Student: The target is an ARMC9 CTLH-like domain-containing protein from Mesangiospermae: MVLITTFSKLEVSILRYYIVQAVQFGRKDKLTEFFGIYGNDLLQSGQDWTPWFAIPYLKNPSLDPQFRVYFSREWFDALHLSFRNFLSEIFNGTHILQQKLCLMF

The starting nanobody, numbered sequentially along its chain, is: QVQLQESGGGLVQAGGSLRLSCAASGRAFGKYIFGWYRQAPGKERELVATITPGFRTIYADSVRGRFTIARDNAKNTVYLQMNSLNPEDTAVYYCNAFGEEDDDDTSRAYWGQGTQVTVSS

Predicted structure:
């Protein structure tokens, strides 16, 4: 089902965004705490989260070829577009609510 | 640059226990995240357990409460204690290390050769 698949991909992307923001704001402590509480649940999501568990221990994940895309504006803009499109599917084109929620980005 | 060698696999009856060991070479043992993966015939490789440099552990639901991962930084060794084994645990078990070298920013995965665990009913 397209909507269910779209939600799963969006959830993964939002979680990755949280991880990236925590790195950029110097909150390695928040990441180790987050993975300690939710790591098991992340593993059950069907995505390979193992490389992401290592991020708090990497010197410069923004320079690592595996992760640097997630620190880019292009990736954020793609996430923003994906979130907007998801809202359009849920609200059947209710433009005003969709627009307000997208501004949260 | 990291070499991993598993040992401790074998044949065991259901309900039994095994302890796997993974000897690691290299200077950065304490900085790597380690894990145990397994692959049963015809199935995809799956994560069993992982342990961070800070000794935080994460387990797959299928093994939680039965398996324990540990690391001994002094011996450069990672362990997987497997208790209450059942036939569904039969697989090749692989040690994995993930991290970066001191002199570059590229993270890499390193894999051992695997050790067979067979649980008879």
């Amino acid at each position: 089902m397209v909507l269910i698949t779209t939600f799963s991909k969006l959830e993964v992307s939002i979680l990755r965004y949280y991880i990236v923001q925590a790195v950029q704001f110097g909150r390695k402590d928040k990441l180790t705490e987050f993975f300690g509480i939710y790591g098991n649940d992340l593993l059950q999501s069907g995505q390979d989260w193992t490389p992401w568990f290592a991020i708090p221990y990497l010197k410069n994940p923004s320079l690592d070829p595996q992760f640097r895309v997630y620190f880019s504006r292009e990736w954020f803009d793609a996430l923003h577009l994906s979130f907007r499109n998801f809202l359009s599917e849920i609200f059947n084109g209710t433009h005003i609510l969709q627009q307000k929620l997208c501004l949260m980005f | 640059q990291v070499q991993l060698q598993e040992s401790g696999g074998g044949l065991v009856q259901a309900g039994g226990s095994l302890r796997l060991s993974c000897a690691a070479s290299g200077r950065a043992f304490g900085k790597y995240i380690f894990g145990w993966y397994r692959q049963a015939p015809g199935k995809e490789r799956e994560l069993v357990a992982t342990i961070t440099p800070g000794f935080r552990t994460i387990y797959a639901d299928s093994v939680r409460g039965r398996f324990t991962i540990a690391r001994d930084n002094a011996k450069n060794t990672v362990y997987l204690q497997m208790n209450s084994l059942n036939p569904e645990d039969t697989a090749v078990y692989y040690c994995n290390a993930f991290g970066e070298e001191d002199d570059d920013d590229t993270s890499r995965a390193y894999w051992g050769q695997g050790t067979q665990v067979t649980v008879s009913s």

Tutor: Every structure here is predicted, and every binding outcome is inferred from those predictions rather than measured.

Student: The first variant makes Asp105→Gly and Ser107→Thr in the nanobody's CDR3. Asp105 rests on target Leu63, while Ser107 touches target Leu58 and hydrogen-bonds to Asp64. What happens?

Tutor: It is predicted to bind far worse, with no reliable placement on the target. Glycine may loosen the loop, though the two mutations cannot be judged separately. The starting design remains our reference.

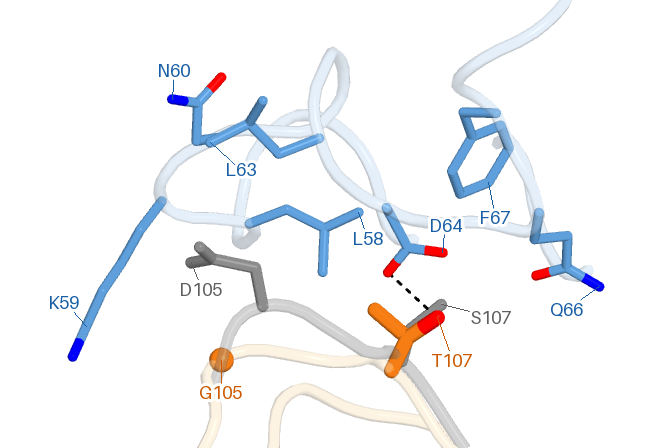
Asp105→Gly and Ser107→Thr near target Leu58, Leu63 and Asp64, with old side chains gray, new ones orange and target residues blue. These views use one predicted model apiece and draw its polar contacts as dashes; only those that persist from model to model count as bonds in the text.

Student: What about Asp105→Tyr alone, at that same contact with target Leu63?

Tutor: This comes out ahead in the prediction and becomes the reference. Tyr105 lies against target Lys59 and Asn60 as well as Leu63, so its broad ring probably helps by covering more surface. Elsewhere, binder Arg64 gains a hydrogen bond to target Asn40, and binder Glu100 loses its salt bridge to target Lys59.

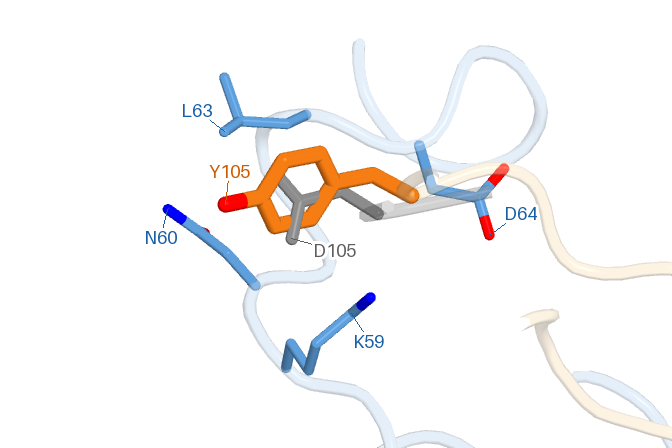
Asp105→Tyr beside target Lys59, Asn60 and Leu63.

Student: Next is Ser107→Tyr. The serine now touches target Leu58 and hydrogen-bonds to Asp64 and Gln66.

Tutor: That mutation is predicted to impair binding severely, so serine stays. No trustworthy complex emerges, perhaps because a bulky ring cannot fit where the small hydroxyl meets its polar partners.

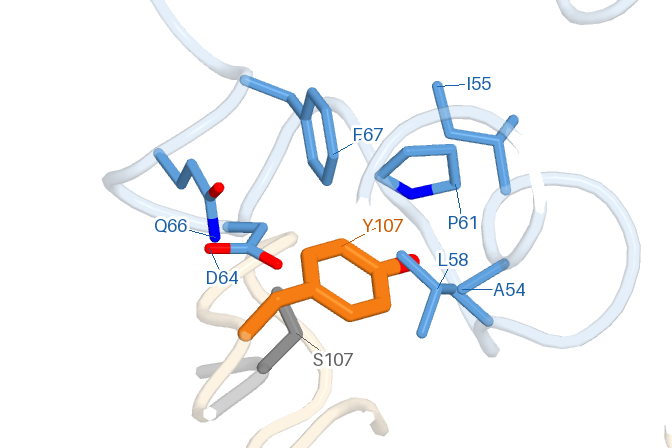
Ser107→Tyr overlaid on the reference pose, near target Leu58, Asp64 and Gln66.

Student: How do Ile33→Tyr, Glu100→Gln and Asp104→Trp fare together? Ile33 in CDR1 sits on target Phe53 and Ala54. Glu100 touches target Leu58 and Lys59, bonding to the latter's backbone, and the binder's Asp104 backbone also bonds to that lysine.

Tutor: They fall far behind in the prediction and are dropped. Two enlarged side chains could crowd the interface, but without a dependable pose the cause stays open.

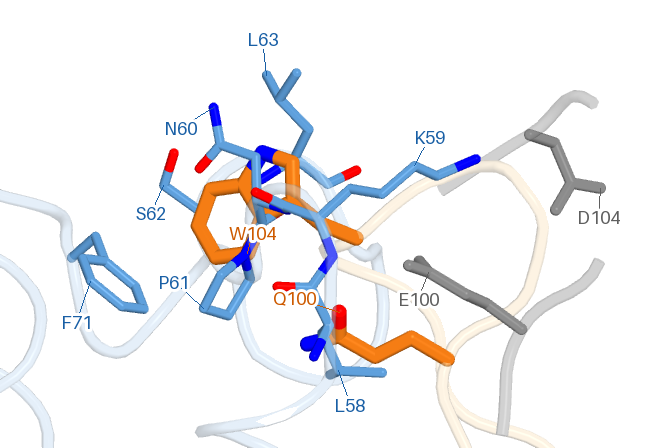
Glu100→Gln and Asp104→Trp overlaid on the reference pose, near target Leu58 and Lys59.

Student: And Phe98→Tyr with Glu100→Leu? Phe98 in CDR3 lies on target Pro51 and Ala54, while Glu100 holds the backbone of target Lys59.

Tutor: The pair is predicted to bind much worse, leaving the reference unchanged. Its placement is uncertain. Leucine cannot make glutamate's side-chain hydrogen bond, and tyrosine's hydroxyl may suit the nonpolar patch poorly; either could matter.

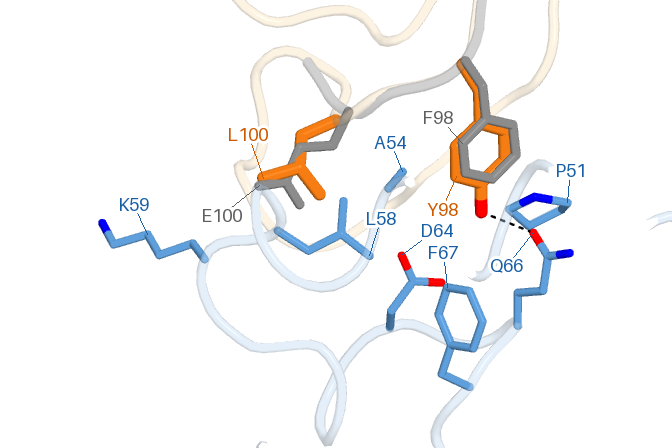
Phe98→Tyr and Glu100→Leu near target Pro51, Ala54, Leu58 and Lys59.

Student: Another variant combines Gly54→Arg, Asp102→Glu and Asp104→Asn. Gly54 in CDR2 grazes target Tyr57, and both aspartates hydrogen-bond to target Lys59 through their backbones.

Tutor: It comes out behind in the prediction and is set aside. Arg54 leans on target Tyr57, but binder positions 101, 102 and 104 lose their backbone bonds to Lys59, and contacts with target Leu58 and Pro65 are lost too. Even conservative mutations may reshape this loop.

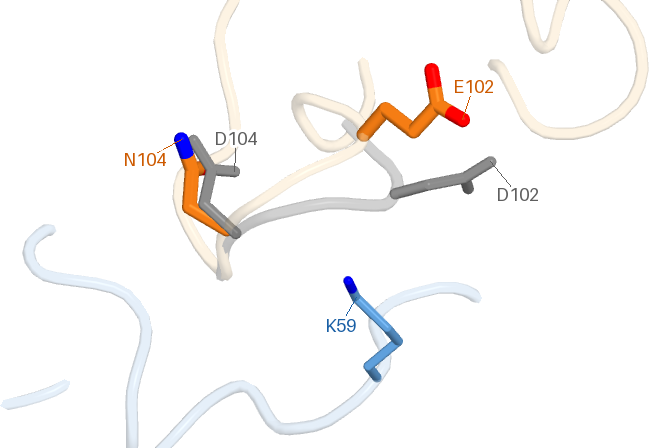
Asp102→Glu and Asp104→Asn around target Lys59.

Student: What of Asn96→Leu with Asp103→Tyr, both in CDR3? Asn96 has no consistent partner, and Asp103 only brushes target Lys59.

Tutor: Predicted binding is far worse, with no convincing pose, and neither is kept. The old contacts don't explain this result.

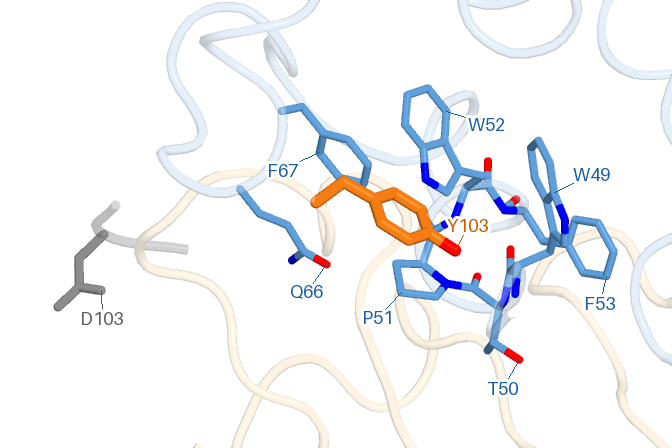
The Asp103→Tyr variant overlaid on the reference pose, with target Thr50, Pro51 and Phe53 drawn.

Student: Now take Gly54→Asp, Ile58→Phe and Ser107→Thr. Gly54 skims target Tyr57, Ile58 in CDR2 covers target Gly39, Asn40, Leu43 and Phe53, and Ser107 meets target Leu58, Asp64 and Gln66.

Tutor: Together they are predicted to improve binding, and all three enter the reference. Asp54 touches and hydrogen-bonds to target Tyr57, Phe58 nestles against target Phe35, Gly39 and Phe53, and Thr107 keeps the bonds to target Asp64. The backbone of binder Tyr59 also gains a bond to target Asn40. Aromatic packing and the added hydrogen bonds plausibly help, but no single mutation can take the credit.

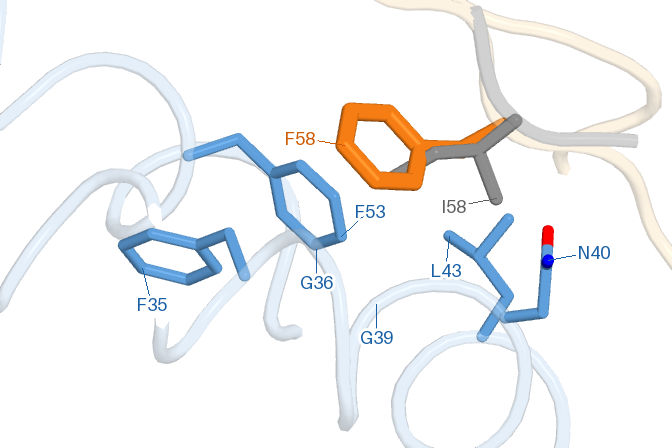
Ile58→Phe among target Phe35, Gly39 and Phe53.

Student: What follows from Asp54→Val and Tyr59→His, at the residues bonding to target Tyr57 and Asn40 respectively?

Tutor: This variant lands far behind in the prediction and is discarded. It has no well-defined pose. Valine lacks aspartate's polar group, and histidine might unsettle CDR2, but their effects are entangled.

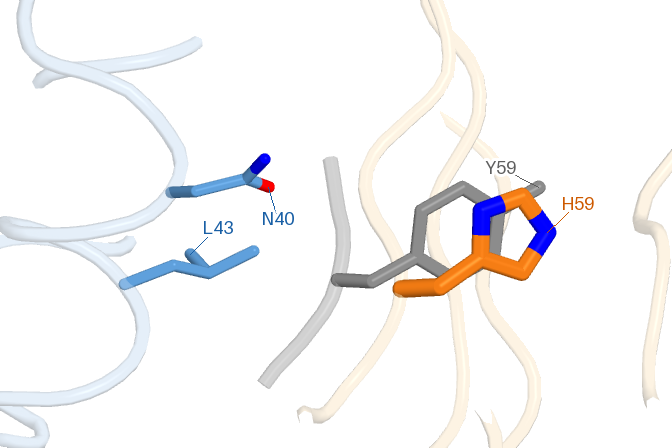
Tyr59→His near target Asn40 and Leu43.

Student: How about Tyr105→Leu alone? The tyrosine spans target Lys59, Asn60 and Leu63.

Tutor: Leucine is predicted to bind worse, so tyrosine stays. Leu105 reaches only target Lys59, and binder residues 101, 102 and 104 lose their backbone bonds to it, although framework Asp61 gains one to target Gln44. The ring seems to brace the loop as well as cover surface.

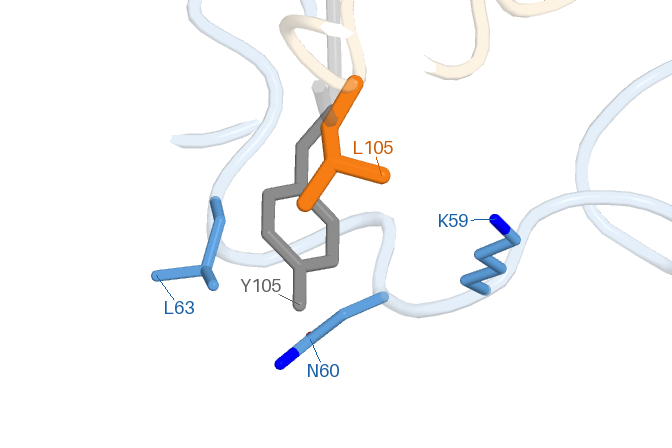
Tyr105→Leu beside target Lys59, Asn60 and Leu63.

Student: Thr52 in CDR2 touches target Tyr57 and hydrogen-bonds to it. What does Thr52→Asn do?

Tutor: It is predicted to impair binding and is not carried forward. Asn52 still touches Tyr57 but lacks the bond, and binder Asp54 stops packing against that ring. A new bond from binder Arg56 to the target's Thr32 backbone apparently doesn't compensate. Threonine's geometry likely matters beyond its polarity.

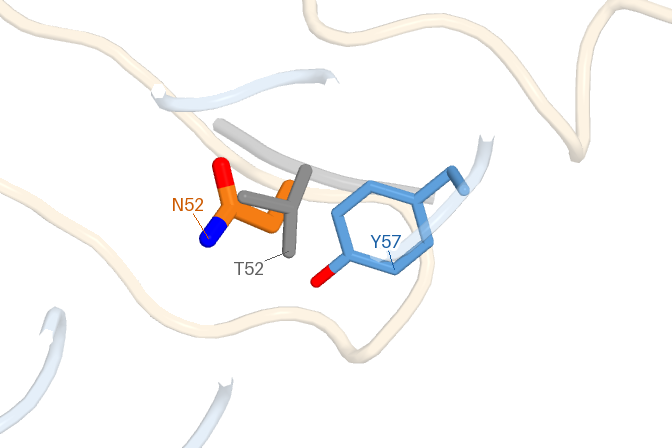
Thr52→Asn next to target Tyr57.

Student: Consider Ile33→Val with Thr106→Val. Ile33 now contacts target Phe53, Ala54 and Tyr57, while Thr106 in CDR3 hardly reaches target Asp64 and Pro65.

Tutor: The pair is predicted to bind better and becomes the reference. Both valines keep their predecessors' contacts. Binder Arg56 gains a bond to the target's Thr32 backbone, and binder Phe98 leaves target Ala54. These shifts offer no clear explanation.

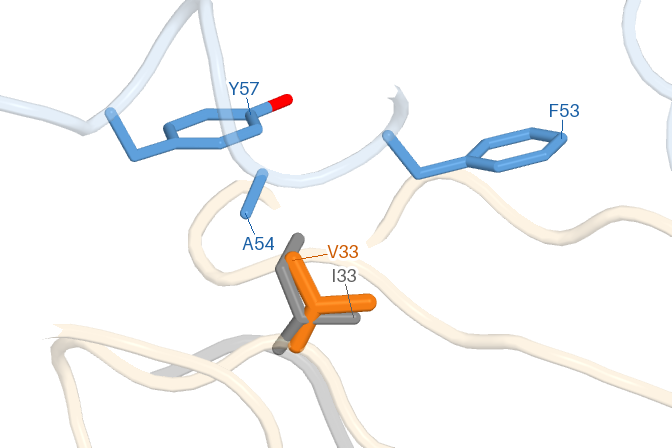
Ile33→Val against target Phe53, Ala54 and Tyr57.

Student: Next come Asp54→Gly, Phe58→Met and Tyr105→Leu. The aspartate bonds to target Tyr57, the phenylalanine meets target Phe35, Gly39 and Phe53, and the tyrosine covers target Lys59, Asn60 and Leu63.

Tutor: In the prediction this comes out far behind, so the reference holds. Gly54 bonds to target Tyr57 through its backbone, Met58 trades target Phe35 for Asn40, and Leu105 misses target Asn60. Among other shifts, binder Val33 loses target Phe53 and Tyr57. Removing both rings probably costs packing, and Leu105 is already unfavorable alone.

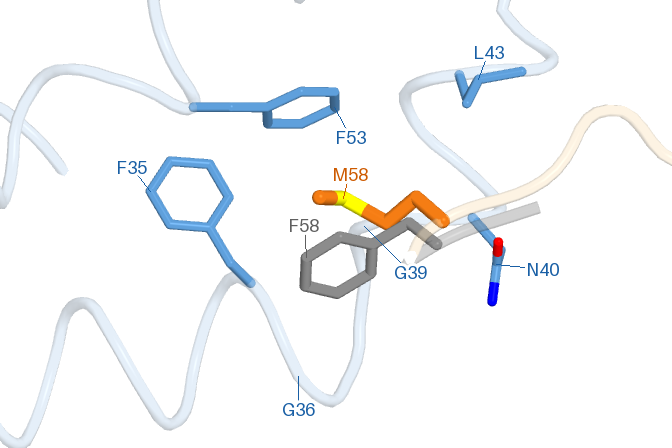
Phe58→Met near target Phe35, Gly39, Asn40 and Phe53.

Student: And Glu100→Asp? The glutamate lies along target Leu58 and Lys59 and bonds to the lysine's backbone.

Tutor: Predicted binding is about the same, and the reference keeps glutamate. Asp100 retains that bond and the Leu58 contact and forms a salt bridge with Lys59, but stops packing on it, while binder Asp102 loses its backbone bond there. Gains and losses may cancel.

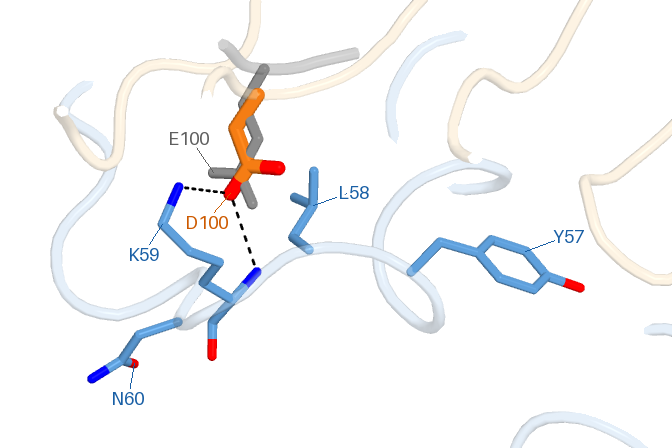
Glu100→Asp beside target Leu58 and Lys59.

Student: What about Asn96→Tyr with Phe98→Leu? Asn96 now just grazes target Thr50, and Phe98 rests on target Pro51.

Tutor: This variant comes out ahead in the prediction and is the new reference. Tyr96 settles against target Thr50, and Leu98 touches both Thr50 and Pro51. Enlarging one side chain while trimming its neighbor may fit this helix more closely, though neither mutation is assessed alone.

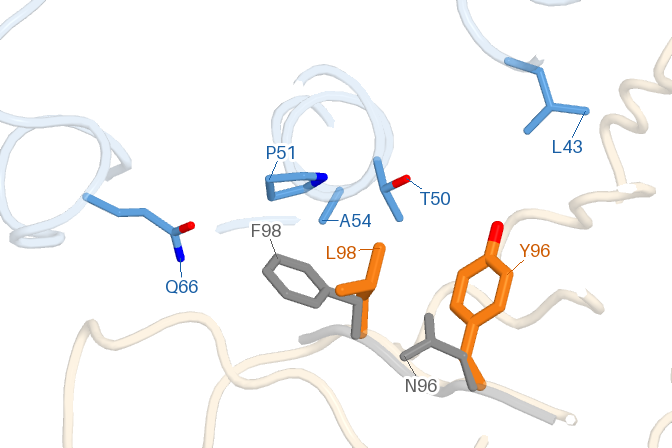
Asn96→Tyr and Phe98→Leu near target Thr50 and Pro51.

Student: Then there are Arg56→Met, Val106→Tyr and Thr107→Ser. Arg56 in CDR2 touches target Thr32, Val106 brushes target Asp64 and Pro65, and Thr107 meets target Leu58 and bonds to Asp64 and Gln66.

Tutor: They are predicted to impair binding and are dropped. Yet Met56 touches target Thr32 and Phe35, Tyr106 rests on target Pro65, and Ser107 adds a side-chain bond to target Gln66. The contacts don't account for the decline.

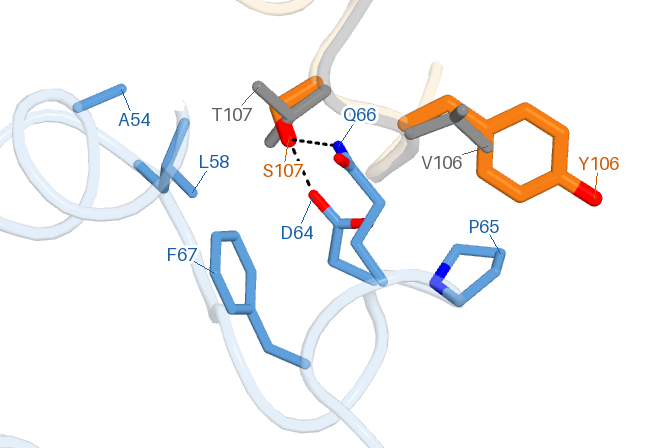
Val106→Tyr and Thr107→Ser near target Asp64, Pro65 and Gln66.

Student: Which design is best overall?

Tutor: The one carrying Ile33→Val, Gly54→Asp, Ile58→Phe, Asn96→Tyr, Phe98→Leu, Asp105→Tyr, Thr106→Val and Ser107→Thr. It is predicted to bind far better than the start, with a confidently modelled interface. Its sequence is: QVQLQESGGGLVQAGGSLRLSCAASGRAFGKYVFGWYRQAPGKERELVATITPDFRTFYADSVRGRFTIARDNAKNTVYLQMNSLNPEDTAVYYCYALGEEDDDYVTRAYWGQGTQVTVSS

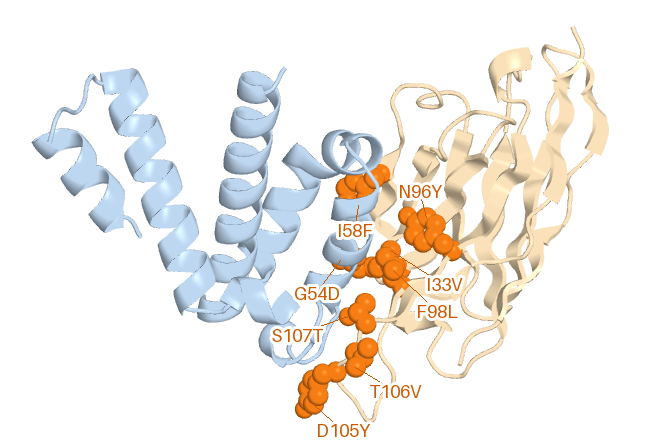
The whole final complex, with the target pale blue, the binder pale orange and side chains that differ from the start as orange spheres.

Student: So what does this target want from a binder?

Tutor: Around target Phe35, Phe53 and Tyr57, the predictions favor a compact hydrophobic residue at binder position 33, an aromatic at 58, and hydrogen bonds from Thr52 and Asp54. Binder Tyr96 and Leu98 together suit target Thr50 and Pro51. Of these, only Thr52 is examined in isolation.

Further along CDR3, they favor an acidic residue at 100, a loop that presents its backbone to target Lys59, and tyrosine at 105 across target Lys59, Asn60 and Leu63. Binder position 107 suits a small hydroxyl side chain facing target Asp64. They disfavor a bulky ring at 107, leucine at 105, asparagine at 52, and combinations that alter the binder's aspartates at 102 to 104, even where those side chains make little contact.